# Mutating a minibinder against an AlpA family regulator

The starting design is a helical minibinder of 67 residues that rests mainly on its second helix against the target, an AlpA family transcriptional regulator from Pseudovibrio (possibly one domain of it). All structures and binding outcomes here are computed predictions, not measurements.

Target: MLNSKPRQLSFTPRGFSRVEAAQYIGVSVGLFAEMITKQFMPEPRLMNTRKVWDIRELDKAFDELPYSNQPANSANSNLPRDFV

Starting design: SKAEEIFEKLFEKVKRRVTKNTSPLEIETVFFKLIDKDKKQNYLKLFFDILDDVTDEITKRVKKELQ

In silico complex, binder last:
Amino acid sequence: MLNSKPRQLSFTPRGFSRVEAAQYIGVSVGLFAEMITKQFMPEPRLMNTRKVWDIRELDKAFDELPYSNQPANSANSNLPRDFV
Amino acid sequence: SKAEEIFEKLFEKVKRRVTKNTSPLEIETVFFKLIDKDKKQNYLKLFFDILDDVTDEITKRVKKELQ
């Protein structure tokens, strides 16, 4: 299982589009965008002009998310007022 | 055209939800949250290759109109 041959990389891309990255993490594109704004998810890299998310950066960010019994998200700066 | 109508509706919805001080990343968040509310998931897949272009154009026009 460990040391699976290079075929693992050929079936799972290193770089994800926004839709693919959100799907990989398991959230909607709107929640994914919010997580980027709040610095819970990485900003994309550019391939020429195309925005691409690195799976390793997504994995690292996912691993740093709080567990449900550790509400750490209140440390994000809130918007100063409601926006409609 | 239908595409222009969809773009203008999205633009107006985004503009109502942001201010001149809203960052480009926050504008993108507003846009994609509106896409989430669209129960027609096929529109997201149909616009896949142009989502970045559409979002960039909306951000540019919102900043221009709110400056």

Along binder helix 2, L25 makes a backbone hydrogen bond to target T37, E28 forms salt bridges with target R18 and K51, and T29 hydrogen-bonds to target A33 and T37. Binder F32 lies against target R18, V29 and A33, binder K33 pairs with target E34, and binder D36 hydrogen-bonds to target S28 and G30. Further along the binder, F48 meets target V19, while D52 and D56 meet target K51.

Each mutant is made from and compared with the working design, the best one so far.

## K33Q/L44I/D52V

Q: Binder K33 pairs with target E34, binder L44 grazes target V19, and binder D52 leans on target K51. What do glutamine, isoleucine and valine do in their places?

A: Predicted affinity falls, and the mutant cannot be placed reliably on the target. Removing charges that face opposite charges is a plausible cause, though the mutations cannot be judged separately.

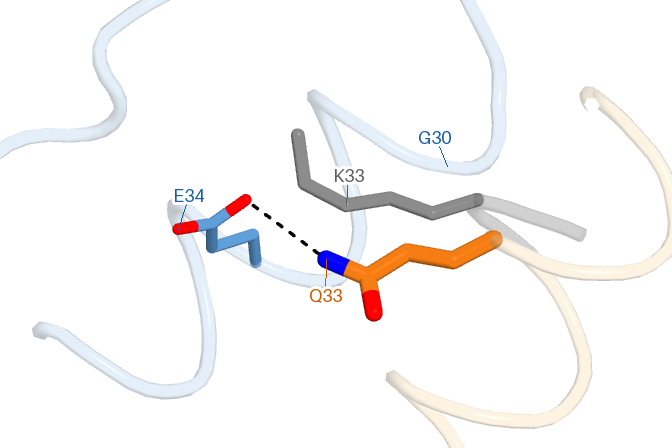
Binder K33Q beside target G30 and E34, with the old side chain gray, the new one orange and target residues blue. In every panel, a dashed line is a polar contact in that particular model; the text counts only contacts that most of the models share.

## I50D

Q: Binder I50, in helix 4, has no lasting contact with the target. What happens when it becomes aspartate?

A: Predicted affinity rises, and I50D joins the working design. The new aspartate forms a salt bridge with target R50. Binder D52 also gains a salt bridge to target K51 and contact with target R18, while binder F48 leaves target V19. The extra acid probably suits this basic patch.

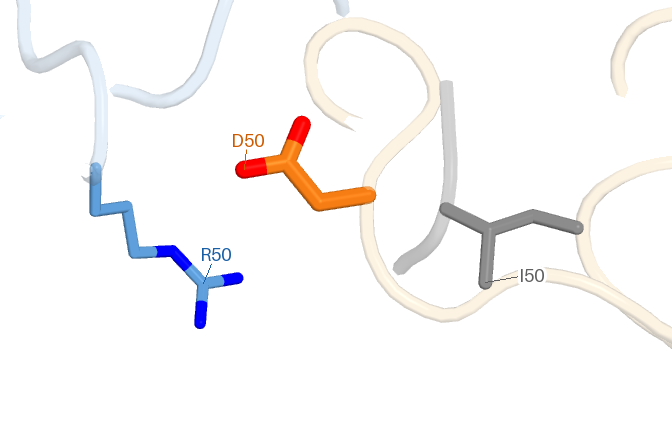
Binder I50D with target R50.

## F32H/Q41L/D50S

Q: Binder F32 covers target R18, V29 and A33, binder Q41 touches target V19, and binder D50 pairs with target R50. How do histidine, leucine and serine fare?

A: Predicted affinity falls steeply, with no dependable binding arrangement. Histidine is smaller and more polar than phenylalanine, and serine cannot form a salt bridge, so either may contribute.

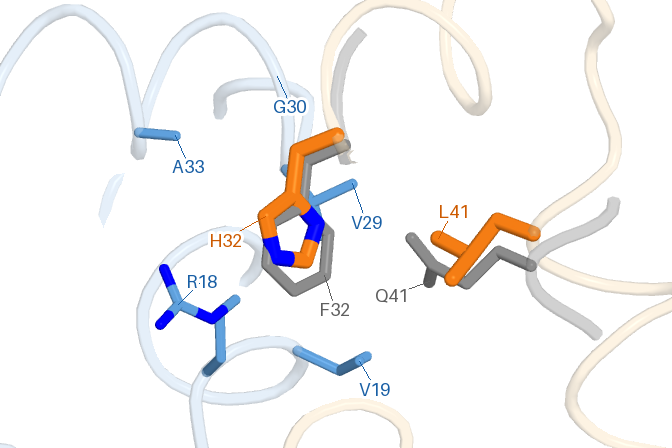
Binder F32H and Q41L with target R18, V19, V29, G30 and A33.

## L25F

Q: In the working design, binder L25 lightly touches target I36 and T37. What does phenylalanine do there?

A: It brings a large fall in predicted affinity. The ring only skims target T37. It may fit this edge less well than a flexible leucine, but the small change in contacts hardly explains so large a loss.

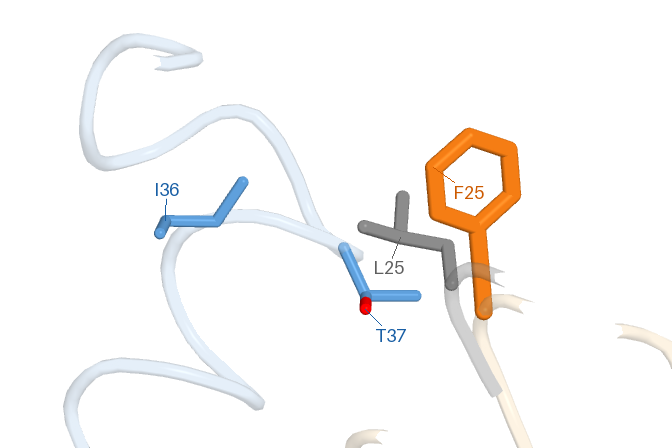
Binder L25F near target I36 and T37.

## E28L/I35M

Q: Binder E28 bridges target R18 and K51, and binder I35 brushes target V29. What if they become leucine and methionine?

A: Predicted affinity falls sharply, and the modelled placement becomes uncertain. Leucine offers no charge to the target's basic side chains, which is the likelier cause, although I35M is not tested alone.

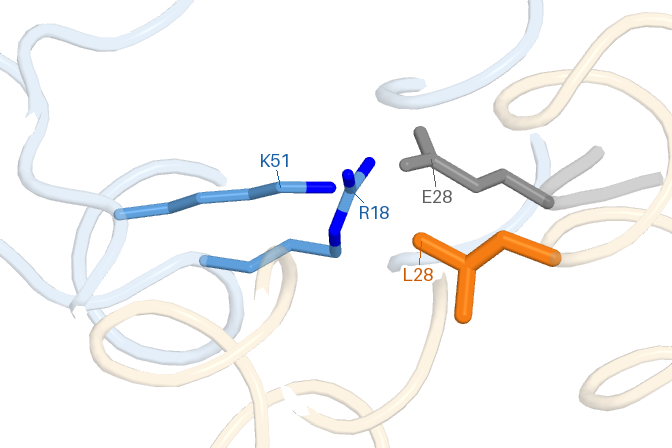
Binder E28L, laid onto the earlier design's pose, with target R18 and K51.

## F48D/V62I

Q: Neither binder F48, in a loop, nor V62, in helix 4, now holds a contact with the target. Do aspartate and isoleucine change anything?

A: Yes, predicted affinity rises, and both mutations are carried forward. Neither new residue engages the target, but binder L44 settles against target V19 and V29. Binder D52 exchanges its salt bridges with target R18 and K51 for a hydrogen bond to the latter's backbone. The benefit may come from this indirect shift, and neither mutation can take sole credit.

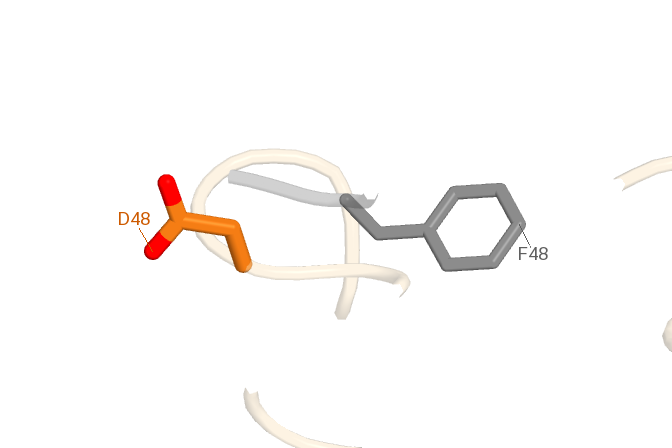
Binder F48D, with no target residue close enough to draw.

## T22S

Q: Binder T22 sits in a loop without a regular partner on the target. What does serine do?

A: Predicted affinity holds about level, and the working design keeps threonine. Serine finds no partner either, so the missing methyl group seems to matter little.

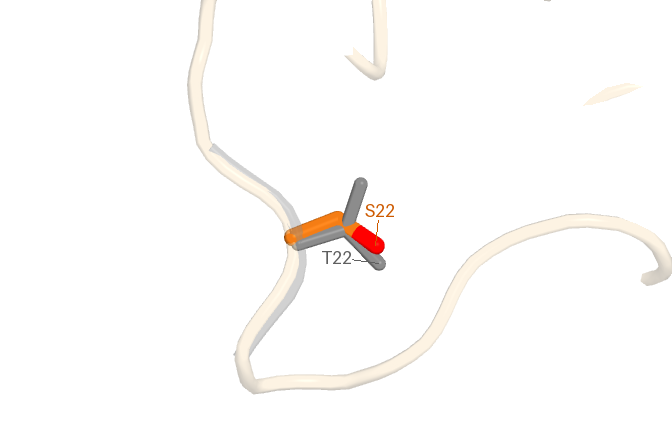
Binder T22S, with no target residue within drawing range.

## L25N/D36Y/L51Y

Q: Binder L25 contacts target T37, binder D36 hydrogen-bonds to target S28 and G30, and binder L51 just reaches target V19. What follows from asparagine at the first and tyrosine at the others?

A: Predicted affinity falls a long way, and no clear docking emerges. A bulky tyrosine probably cannot reproduce the short aspartate's hydrogen bonds, though the other mutations may add to the loss.

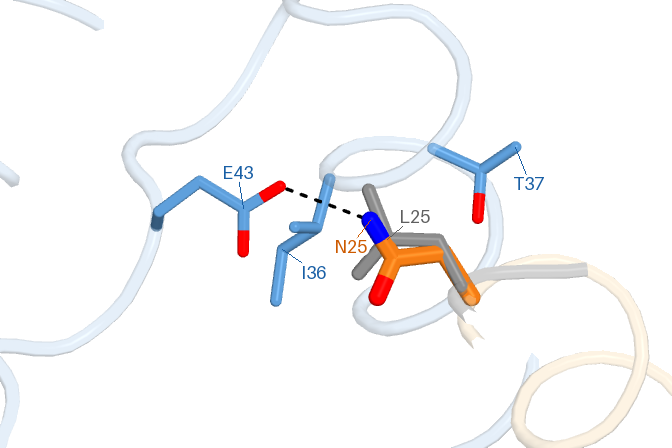
Binder L25N with target I36, T37 and E43.

## K39P/K45L

Q: Binder K39, in a loop, and K45, in helix 3, make no persistent target contact. How does the design respond to proline and leucine?

A: Its predicted affinity falls. The new residues also stay off the target, but binder L44 loses touch with target V19. A stiffer loop or an altered helix surface might shift helix 3.

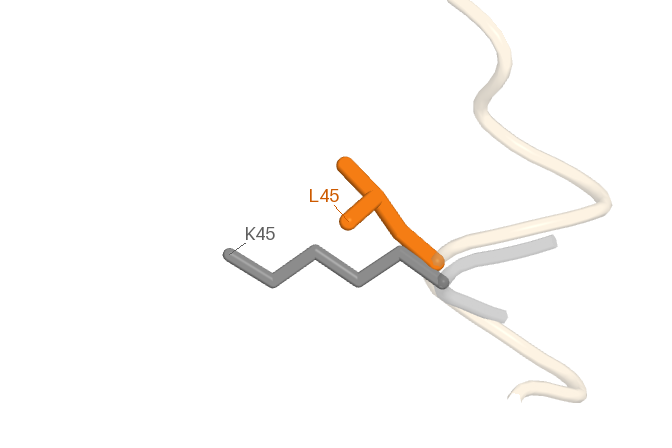
Binder K45L, with no target residue near enough to show.

## T29W/K33Y/D52Q

Q: Binder T29 hydrogen-bonds to target A33 and T37, binder K33 pairs with target E34, and binder D52 bonds to the backbone of target K51. What do tryptophan, tyrosine and glutamine bring?

A: Predicted affinity falls heavily. Tryptophan spreads over target A33, E34, T37 and K38 without threonine's hydrogen bonds, while tyrosine only grazes target G30 and glutamine target R50. Broader contact apparently fails to make up for the lost polar pairings.

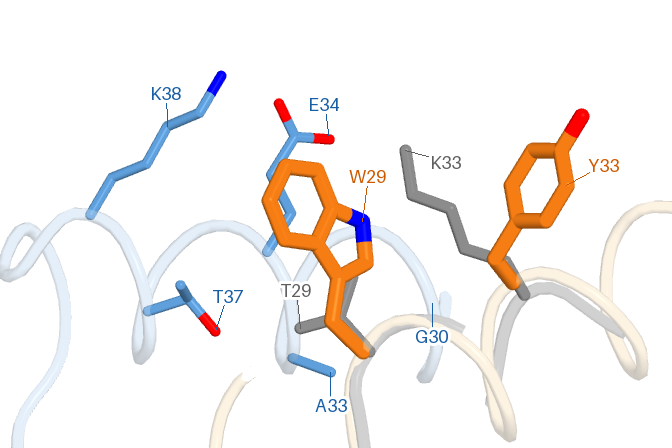
Binder T29W and K33Y with target G30, A33, E34, T37 and K38.

## E28Q

Q: Binder E28 forms salt bridges with target R18 and K51. What happens with glutamine, similar in shape but neutral?

A: Predicted affinity falls. Glutamine makes only glancing contact with target R18, A33 and K51. Binder D52 picks up a salt bridge to target R18 and loses its hydrogen bond to target K51. With size nearly unchanged, this single mutation suggests that the charge itself matters.

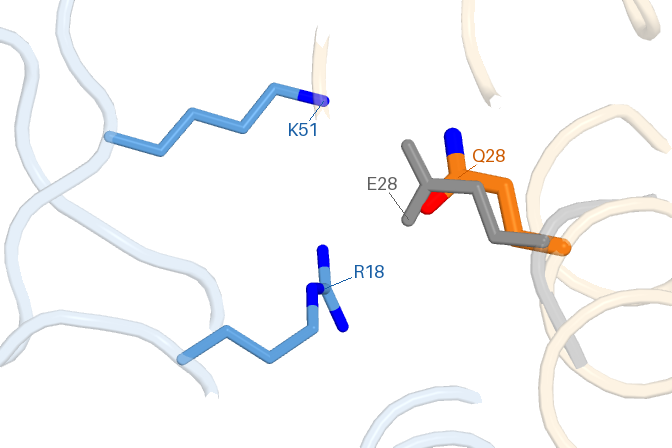
Binder E28Q with target R18 and K51.

## A3V/E4R/T59V

Q: Binder A3 and E4, in helix 1, and T59, in helix 4, have no stable target contacts. What comes of valine, arginine and valine?

A: Predicted affinity rises, and all three enter the working design. None of the new residues engages the target, so contacts do not explain the gain. An effect on the binder's own fold or overall charge is possible.

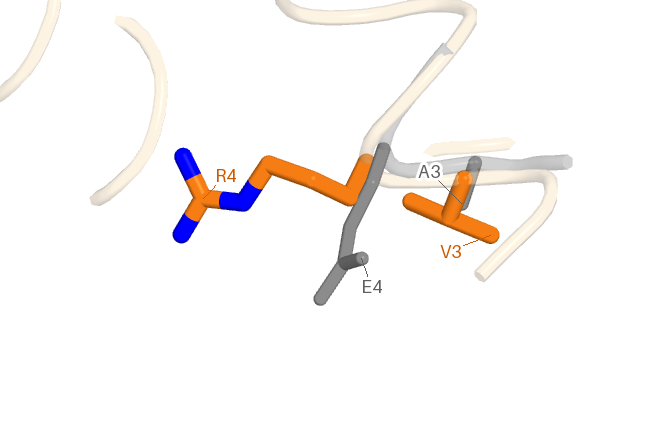
Binder A3V and E4R, with no target residue close enough to draw.

## T29D/L44E

Q: Binder T29 sits against target A33, E34 and T37, and binder L44 against target V19 and V29. What if both become acidic?

A: There is a steep fall in predicted affinity, and the mutant has no trustworthy placement. Aspartate may be repelled by target E34, while glutamate would press a charge against nonpolar valines. Either could be responsible.

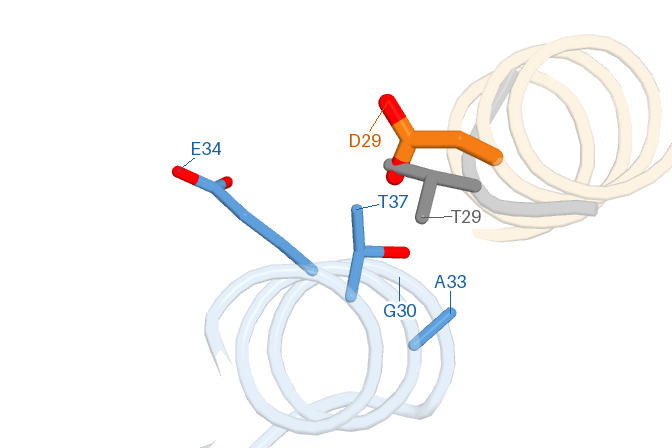
Binder T29D with target G30, A33, E34 and T37.

## D52T

Q: Binder D52 rests on target K51 and hydrogen-bonds to its backbone. How does threonine compare?

A: Predicted affinity falls greatly. Threonine only brushes target T49 and K51. Binder D50 regains a salt bridge to target R50 that had lapsed, but binder L25 loses its hydrogen bond to target T37, and binder K33 its close packing with target E34. The aspartate may help seat the whole binder.

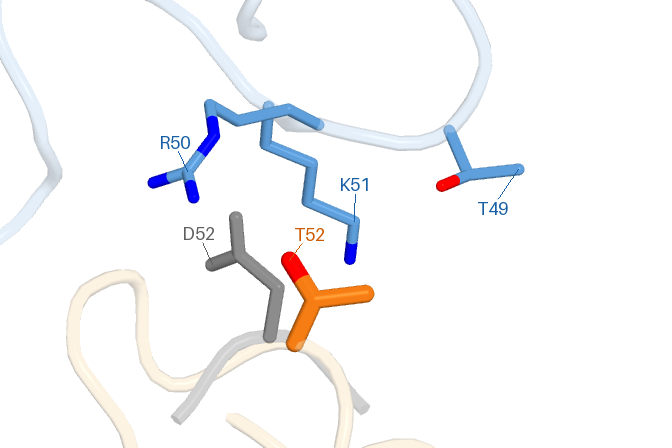
Binder D52T with target T49, R50 and K51.

## E26D/D56E

Q: Binder E26 skims target T37, and binder D56 pairs with target K51. What happens when each acid changes length?

A: Predicted affinity falls. Binder D26 still skims target T37, but binder E56 lacks the salt bridge and only just reaches target T49. The longer side chain probably misplaces the charge, though E26D may also contribute.

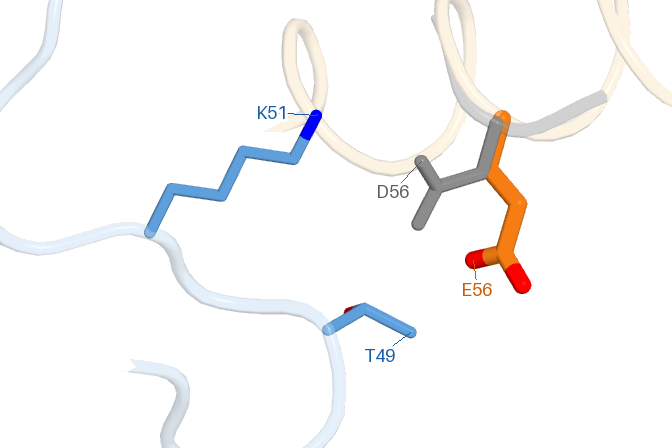
Binder D56E with target T49 and K51.

## E26T/D36Y

Q: Binder E26 lightly contacts target T37, while binder D36 hydrogen-bonds to target S28 and the backbone of target G30. What do threonine and tyrosine do?

A: Predicted affinity falls far, leaving no convincing bound arrangement. Both mutants containing D36Y behave this way, which suggests a need for a small hydrogen-bond acceptor, although neither isolates the mutation.

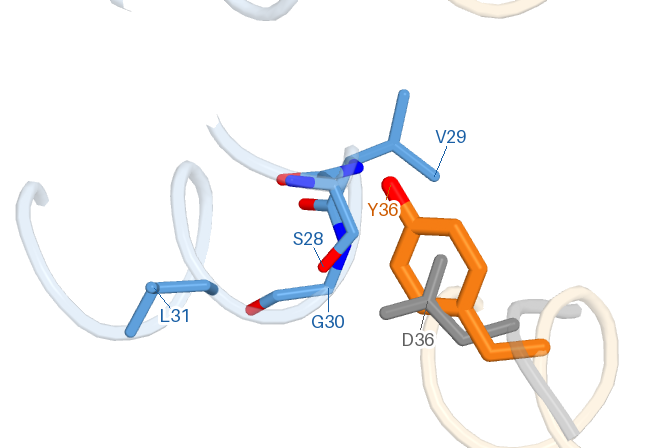
Binder D36Y, laid onto the earlier design's pose, with target S28, V29, G30 and L31.

## E26D/E28V

Q: Binder E26 grazes target T37, and binder E28 pairs with target R18 and K51. How do aspartate and valine fare?

A: A large fall in predicted affinity follows. Aspartate keeps the faint contact, but valine forms no salt bridge and scarcely reaches target R18. As with leucine and glutamine at this position, the missing charge is the likely cause.

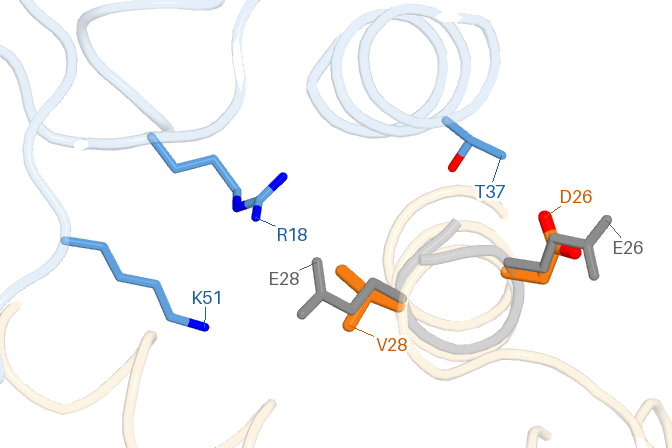
Binder E28V and E26D with target R18, T37 and K51.

## T55D

Q: Binder T55, in helix 4, lightly touches target K51. What does an aspartate do beside that lysine?

A: Predicted affinity falls sharply. The aspartate stays at the fringe of target K51 without forming a salt bridge, and binder D52 loses its hydrogen bond to that residue. Another acid beside binder D52 and D56 may disturb them through repulsion.

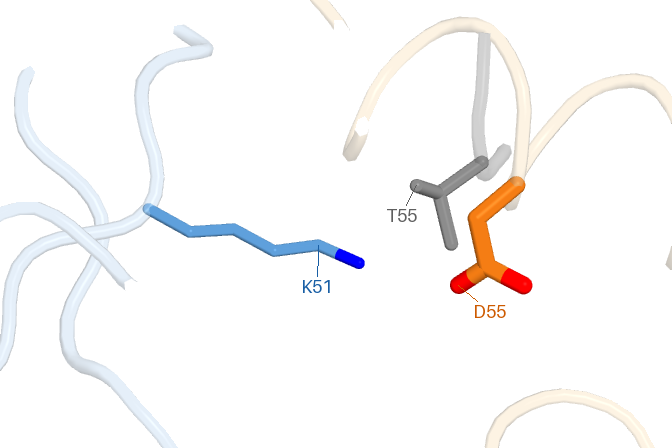
Binder T55D with target K51.

## F32S/D49Y/D52W

Q: Binder F32 lies on target R18, V29 and A33, binder D49 brushes target R50, and binder D52 holds target K51. What results from serine, tyrosine and tryptophan?

A: Predicted affinity falls by a wide margin, and the binder's position is unresolved. Serine probably leaves a gap where the ring sits, and tryptophan may crowd the aspartate's site, but the effects cannot be separated.

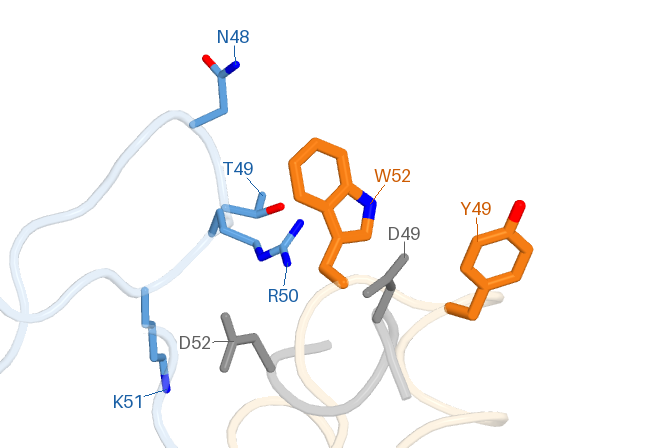
Binder D52W and D49Y, laid onto the earlier design's pose, with target N48, T49, R50 and K51.

## The final design: A3V/E4R/F48D/I50D/T59V/V62I

The best design overall combines I50D, F48D/V62I and A3V/E4R/T59V. Its predicted affinity is far above that of the start, and its interface is modelled with confidence.

Final design: SKVREIFEKLFEKVKRRVTKNTSPLEIETVFFKLIDKDKKQNYLKLFDDDLDDVTDEIVKRIKKELQ

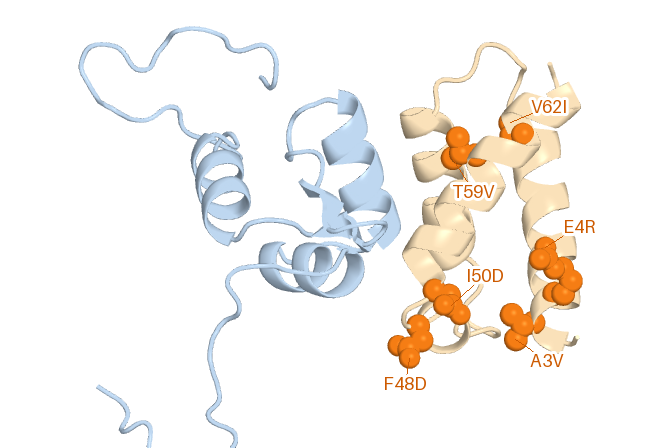
The final complex, with the target pale blue, the binder pale orange and side chains that differ from the start as orange spheres.

## What this target wants from a binder

The predictions favor keeping the binding face of helix 2 intact. Binder E28 supplies an acid for target R18 and K51, and binder F32 a nonpolar ring for target R18, V29 and A33. Binder L25 suits the edge at target I36 and T37 better than phenylalanine does. Small hydrogen-bonding side chains are favored at binder T29, facing target A33 and T37, and at binder D36, facing target S28 and G30. Binder K33 offers a positive charge to target E34. Of these binder positions, only 25 and 28 are tested singly, so the others are less certain.

Beyond that helix, the predictions favor a nonpolar binder L44 against target V19 and V29, and short acids at binder D52 and D56 beside target K51. Aspartate at binder position 50 also helps, although its salt bridge is not a steady part of the final interface. All the retained mutations lie outside the final design's main contacts, so gains here appear to come from adjusting their surroundings.

The predictions disfavor neutralizing paired charges, replacing small hydrogen-bonding residues with bulky rings, and placing acids against the target's valines or its E34. Even near the basic patch an added acid can lower predicted affinity, as T55D shows, so a charge appears to need the right position and reach as well as the right sign.